# Side chains at an antibody interface with YgiN

The target was the quinol monooxygenase YgiN from Actinomycetes: MITLYGFLRPKPDRADDVRQILTALVEPTRQEDGNLEYHVHEQSDGRFFLYEVWRSEEDLELHNTYPPLREFLEHVSDYLVEPPEAYLDTMISPWPDRPSRQALPVR

The starting binder was an antibody Fv: VH: QVQLVQSGAEVKKPGASVKVSCKASGYTFTKAYIHWVRQAPGQGLEWMGYINTLKGTTKYHQNFKDRVTMTRDTSISTAYMELSRLRSDDTAVYYCARRRPNYWFPEPMDYWGQGTTVTVSS VL: DIVMSQSPSSLSASVGDRVTITCKSSQSIYDSDYNLNLLAWYQQKPGKSPKLLIYWASSRQSGVPDRFSGSGSGTDFTLTISSLQPEDFATYYCQQYYSGFTFGQGTKLEIK

Backbone model:
Amino acid sequence: MITLYGFLRPKPDRADDVRQILTALVEPTRQEDGNLEYHVHEQSDGRFFLYEVWRSEEDLELHNTYPPLREFLEHVSDYLVEPPEAYLDTMISPWPDRPSRQALPVR
Amino acid sequence: QVQLVQSGAEVKKPGASVKVSCKASGYTFTKAYIHWVRQAPGQGLEWMGYINTLKGTTKYHQNFKDRVTMTRDTSISTAYMELSRLRSDDTAVYYCARRRPNYWFPEPMDYWGQGTTVTVSS
Amino acid sequence: DIVMSQSPSSLSASVGDRVTITCKSSQSIYDSDYNLNLLAWYQQKPGKSPKLLIYWASSRQSGVPDRFSGSGSGTDFTLTISSLQPEDFATYYCQQYYSGFTFGQGTKLEIK
Repeated sequence: MITLYGFLRPKPDRADDVRQILTALVEPTRQEDGNLEYHVHEQSDGRFFLYEVWRSEEDLELHNTYPPLREFLEHVSDYLVEPPEAYLDTMISPWPDRPSRQALPVR
Repeated sequence: QVQLVQSGAEVKKPGASVKVSCKASGYTFTKAYIHWVRQAPGQGLEWMGYINTLKGTTKYHQNFKDRVTMTRDTSISTAYMELSRLRSDDTAVYYCARRRPNYWFPEPMDYWGQGTTVTVSS
Repeated sequence: DIVMSQSPSSLSASVGDRVTITCKSSQSIYDSDYNLNLLAWYQQKPGKSPKLLIYWASSRQSGVPDRFSGSGSGTDFTLTISSLQPEDFATYYCQQYYSGFTFGQGTKLEIK
């Protein structure tokens, strides 16, 4: 299993645009066969934190071809004040045997 | 605050070796590369190579490949550059510099050490 | 190696002047996958280490005054200082990081 996590600092006048783009990626990304977790966070100083778990590096590389993600990355200098931080790590703890909270029925 | 603090000046004779240290603080040491760049007196900047501080893997410029060794000690957040078989034209200021890893994009070196003067004279 | 050529090698200017420094690469350093030019500019004052000013050809590093700007694409790049201050007299280096890491030979900016 592969963990990707990253930090994105938006330009002040583009923060709402970045928030909208990142949150719009969530559900389509979770539908990909190789995606195990995909979470977007906004930190108290306005920086976004992404946390992703993928079955393999190949599945993550396939995800990088997803057109809305690629379009964002192709224009990243228009959105961010600095280059994003992005780290790829191998998960050494076992994956838990729990049902996904996102799979719960609508009530 | 990101800081890179290098070891002090060295005076060496031709044929000797020098080992320069670079102690990092203000960030997670294993989450960045350390590059080494030198500058001879009155000259520009010359890239020597880098080390992946997590994996310990290196890439050296061809001009230094058979004389340079870059290492690190993650327990004290310190990178090292050793240059062997020194010549008088190795007299320079040696810098370490940080490059953050970015899964998506290549990045430049964002923070530099203060430099270490190495003088090679007979 | 991608060769980086700077022009001029030195220039003299006065406080308040607008200055331009050019940098040419021997091949394109434009990454079409991300629409980025992988060029950086550094400032080095005498006896000091280099300081990153500009990355992606035109983006300012945090804490760098807005009088510094970068432009250009492909092989041709420019650093502009819109109104020189006393602290801006230094040597400036461009650097490509598209394929390996290579620096221009530097441009020394001196007080007139």

The site spanned target strands, nearby helices and a loop containing P83 and P84. Heavy-chain CDR-H3 lay against all three, while the light chain met the loop and the helical stretch from L73 to S77. Residues are numbered sequentially along each chain, not by an antibody scheme. All structures and binding outcomes here came from computational prediction rather than measurement.

## Around the target loop and neighboring helix

The first trial, light-chain Y55E, reduced predicted binding. This framework tyrosine had rested against target P83 and hydrogen-bonded to the backbone of V81. The variant could not be placed reliably, but a shorter, charged glutamate was probably a poor substitute for a ring lying on proline.

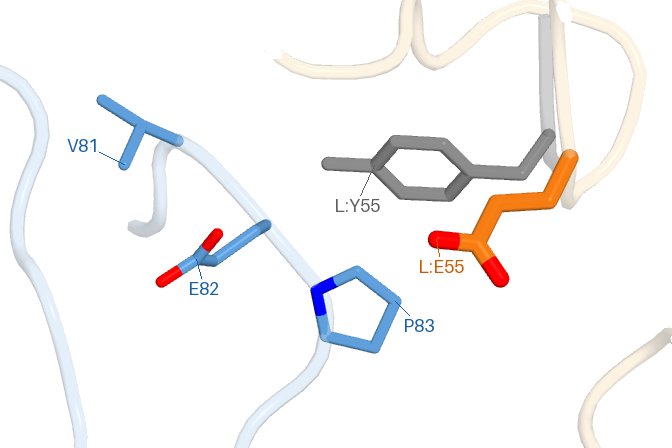
Light-chain Y55E is shown with the old side chain in gray, the new one in orange, and target V81, E82 and P83 in blue. In every panel, a dashed line is a polar contact in that particular model; the description keeps to bonds found in a majority of the models.

Heavy-chain W104A was computed to be unfavorable. The tryptophan had nestled among target L4, L73, P84 and A86. No dependable pose emerged for the variant, though alanine's methyl group would be expected to leave much of that nonpolar patch uncovered.

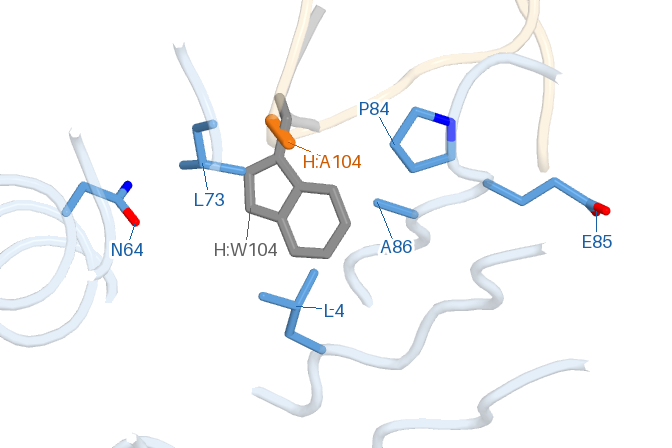
Heavy-chain W104A is shown with target residues including L4, L73, P84 and A86.

Light-chain N35A gave a poorer predicted binder. Asparagine had lain against target E74, and a small polar amide may suit that acidic neighbor, although the variant's placement was too uncertain to show what changed. The starting design remained the running best.

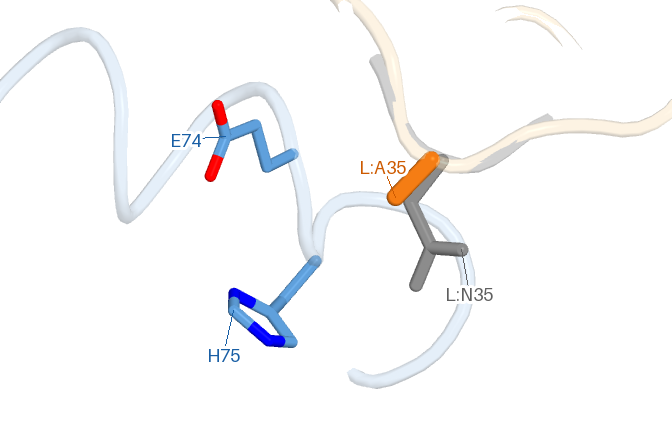
Light-chain N35A appears beside target E74 and H75.

Light-chain Y34K+L36K improved predicted binding and became the running best. Y34 had packed against target L73, whereas K34 found no consistent partner. L36 had only grazed target V76 and S77, whereas K36 hydrogen-bonded to the backbone of E74. That bond and the added positive charge near a glutamate may have helped, but neither substitution was tested alone.

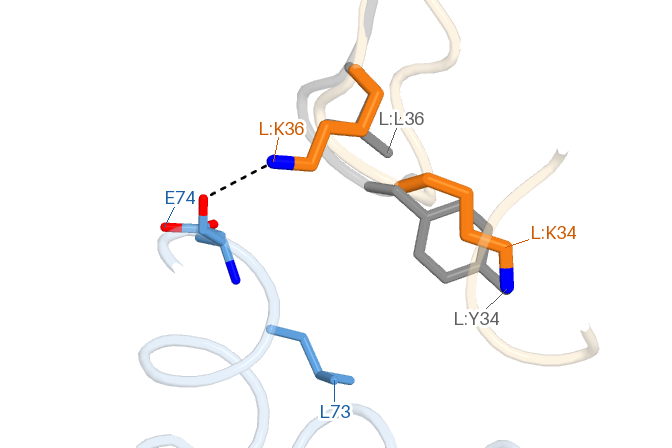
Light-chain Y34K+L36K is shown near target L73 and E74, with the old binder laid onto the new pose.

## Along the target strand

Heavy-chain K31L was predicted to diminish binding and was dropped. In the running best, lysine packed against target Y87, while leucine only brushed Y5 and Y87. Elsewhere, heavy-chain R100 and light-chain K36 lost their hydrogen bonds to the target backbone, and heavy-chain N102 gained one to the backbone of target A86. The branched leucine may have lacked lysine's reach, though these wider shifts made the cause hard to isolate.

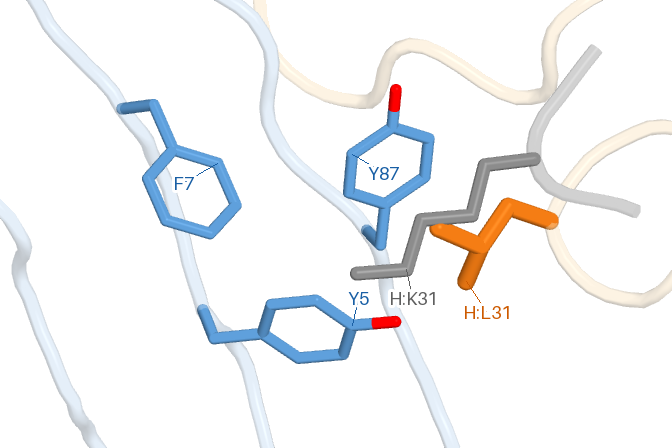
Heavy-chain K31L is drawn with target Y5, F7 and Y87.

Heavy-chain R100K left predicted binding essentially unchanged. Arginine had hydrogen-bonded to the backbone of target P83 and leaned on E85, while lysine made only glancing contact with E85. Those arginine contacts therefore seemed dispensable, at least with the positive charge preserved. The running best kept R100.

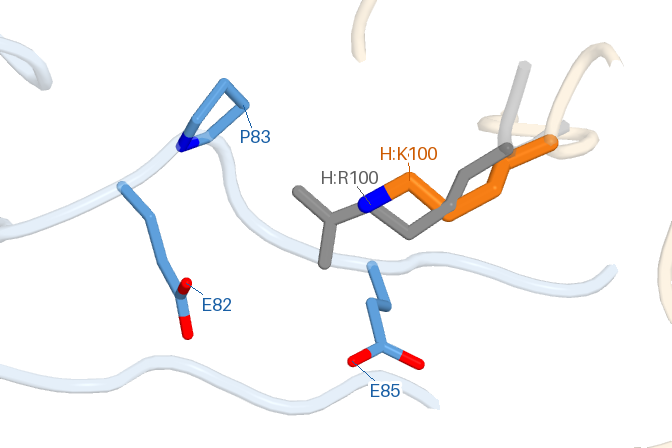
Heavy-chain R100K appears with target E82, P83 and E85.

## The light-chain loops and adjoining CDR-H3

Light-chain S59T ranked lower in predicted binding and was set aside. Serine had made only marginal contact with target S77, and the variant had no trustworthy pose. The contacts did not explain why an extra methyl group mattered.

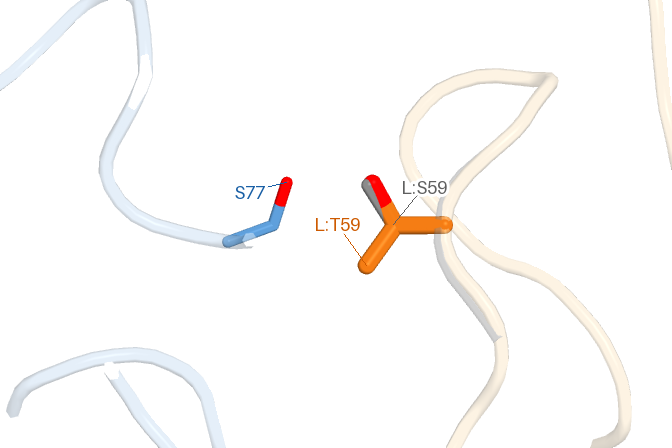
Light-chain S59T is shown near target S77, with the variant laid onto the earlier design's pose.

Light-chain G100P was computed to be roughly neutral and was not kept. Neither residue at this CDR-L3 position engaged the target consistently, which may explain why exchanging flexible glycine for rigid proline made little difference.

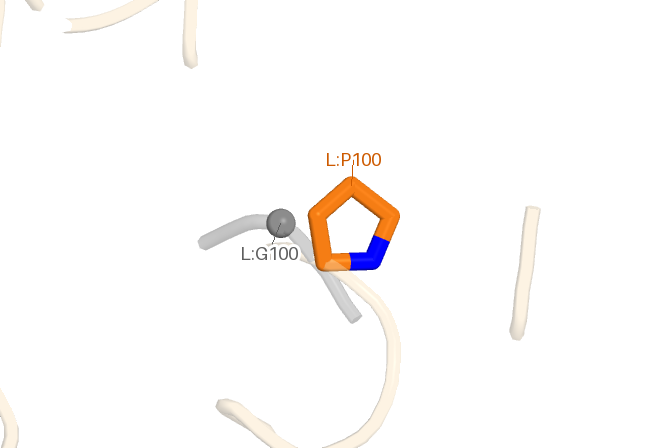
Light-chain G100P is shown with no target residue near enough to draw.

Heavy-chain F105W + light-chain N35Y produced a far poorer predicted binder, and both substitutions were discarded. F105 had fitted against target L73, V76 and P84, and N35 against E74. Enlarging both side chains may have crowded the helix, but the variant could not be positioned with confidence, and the loss could not be assigned to either alone.

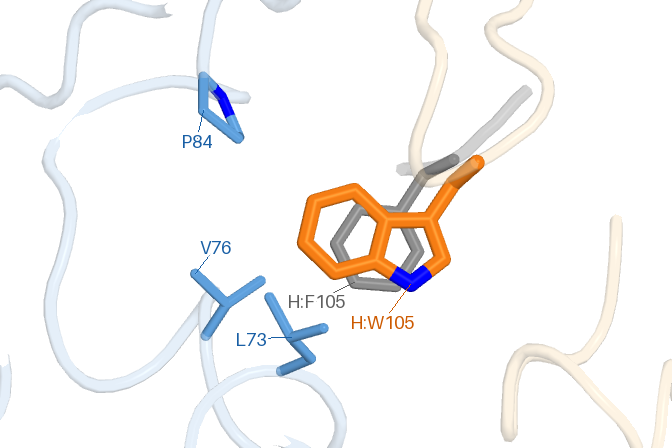
Heavy-chain F105W is drawn with target L73, V76 and P84.

## Heavy-chain CDR-H2 and CDR-H3

Heavy-chain N52D was computed to be favorable and joined the running best. Neither asparagine nor aspartate held a lasting contact with the target, so direct contacts did not explain the gain. An indirect effect of the new charge on the antibody's loops was one possibility.

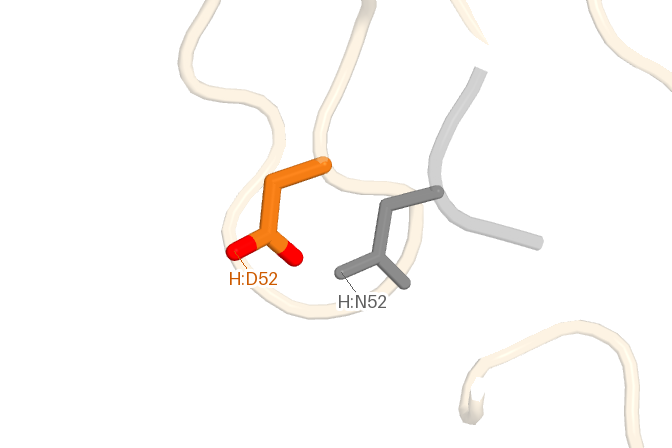
Heavy-chain N52D is shown with no target residue within drawing range.

Heavy-chain P101E was predicted to boost binding and was carried forward. Like proline, glutamate packed against target Y87, and it added a hydrogen bond to the backbone of L88. It also brought its negative charge close to target D89. The new bond, or release from proline's backbone constraint, may have outweighed that repulsion.

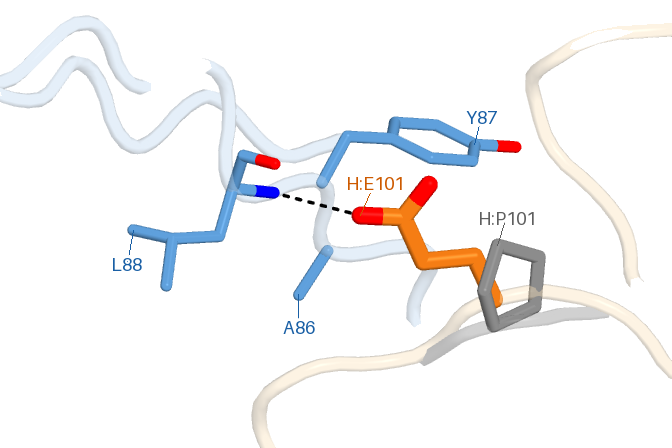
Heavy-chain P101E appears alongside target A86, Y87 and L88.

With heavy-chain E107L, predicted binding improved, giving a new running best. Glutamate had merely skimmed target P83 and P84, whereas leucine settled against P83. A hydrocarbon side chain plausibly suited the proline ring better than a carboxylate, which is costly to remove from water.

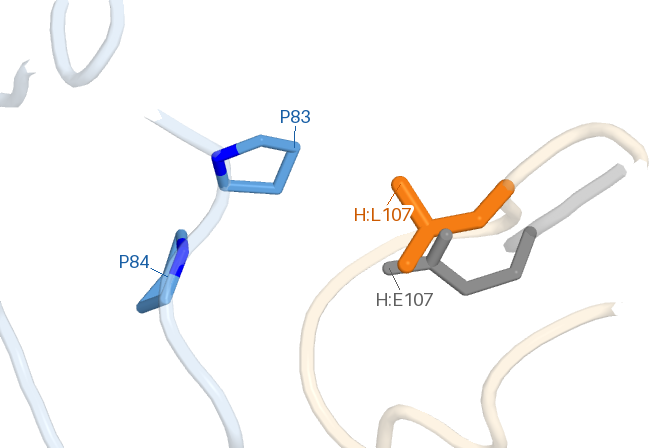
Heavy-chain E107L is shown beside target P83 and P84.

## Between the target strands and the N64 helix

Heavy-chain Y103W sharply reduced predicted binding and was not adopted. Tyrosine had packed among target L4, L60, A86 and L88, hydrogen-bonding to N64 and, backbone to backbone, to A86. Tryptophan kept the packing partners and backbone bond and also reached target E57 and E61, but it lost the N64 bond. Touching more residues apparently did not compensate for a missing polar bond and a bulkier ring.

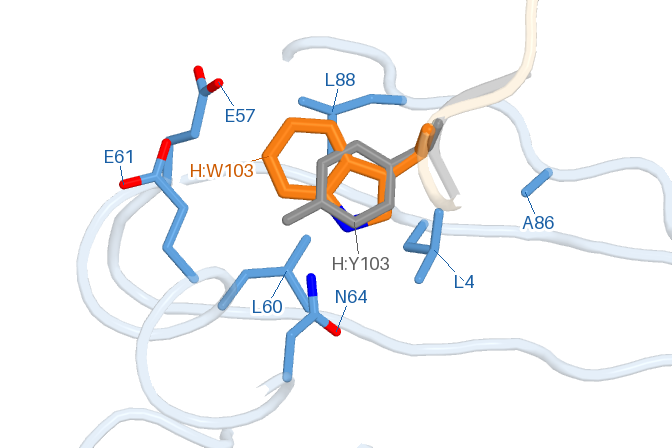
Heavy-chain Y103W is drawn among target L4, E57, L60, E61, N64, A86 and L88.

Heavy-chain Y103F was computed to be unfavorable, so tyrosine stayed. Phenylalanine preserved the packing and backbone bond and additionally touched target E61, but it had no hydroxyl to offer N64. Heavy-chain R100 also lost its bond to target P83. Both Y103 replacements gave up the N64 bond, suggesting that it mattered, while tryptophan's size may explain its larger penalty.

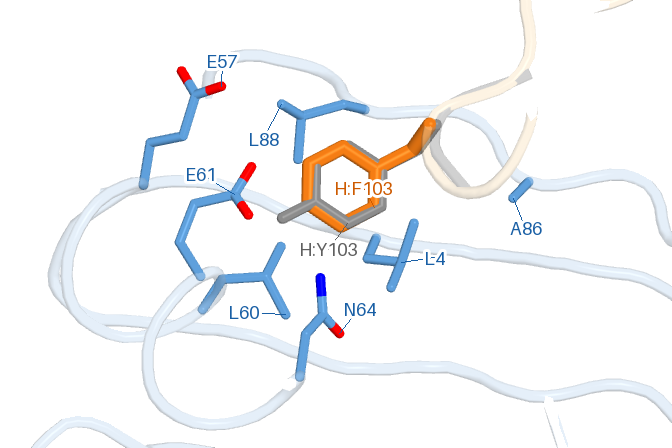
Heavy-chain Y103F is drawn among target L4, E57, L60, E61, N64, A86 and L88.

## The whole interface

The best design overall combined light-chain Y34K+L36K with heavy-chain N52D+P101E+E107L. It was a far better predicted binder than the start, and its interface was modelled with confidence.

Its sequence was: VH: QVQLVQSGAEVKKPGASVKVSCKASGYTFTKAYIHWVRQAPGQGLEWMGYIDTLKGTTKYHQNFKDRVTMTRDTSISTAYMELSRLRSDDTAVYYCARRRENYWFPLPMDYWGQGTTVTVSS VL: DIVMSQSPSSLSASVGDRVTITCKSSQSIYDSDKNKNLLAWYQQKPGKSPKLLIYWASSRQSGVPDRFSGSGSGTDFTLTISSLQPEDFATYYCQQYYSGFTFGQGTKLEIK

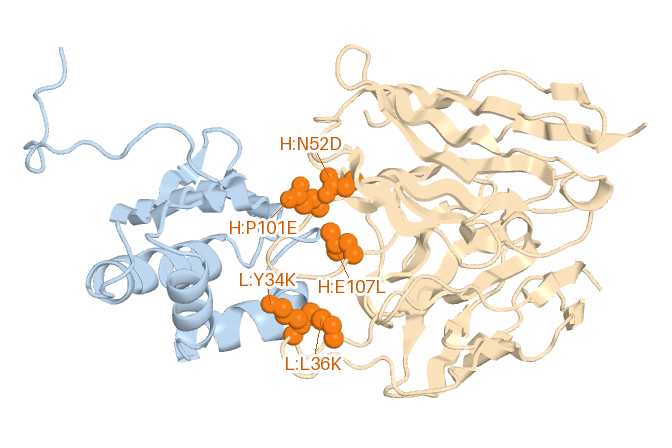
The final complex is shown with the target in pale blue, the binder in pale orange, and side chains that differ from the start as orange spheres.

The predictions favored an interface built around heavy-chain CDR-H3. Y103 supplied a ring for packing and a hydroxyl for target N64, while aromatic W104 and F105 covered the nonpolar surface around target L73 and P84. Target P83 suited hydrophobic neighbors, namely heavy-chain L107 and light-chain Y55 and W56.

Around that core, the predictions favored polar side chains. Heavy-chain K31 reached target Y5, Y87 and D89 in the final model, light-chain N35 and K36 met E74, and light-chain S59 hydrogen-bonded to S77. Light-chain K34 and K36 were supported only as a pair, and heavy-chain position 100 accepted arginine or lysine. Acidic residues were preferred at heavy-chain 52 and 101, although neither showed a firm target contact in the final model.

The predictions argued against putting glutamate beside target P83, trimming heavy-chain W104 or light-chain N35 to alanine, and introducing leucine at heavy-chain 31 or threonine at light-chain 59. They also disfavored removing the hydroxyl of heavy-chain Y103. The steepest computed penalties followed added aromatic bulk, either at that tyrosine or at heavy-chain F105 and light-chain N35 together.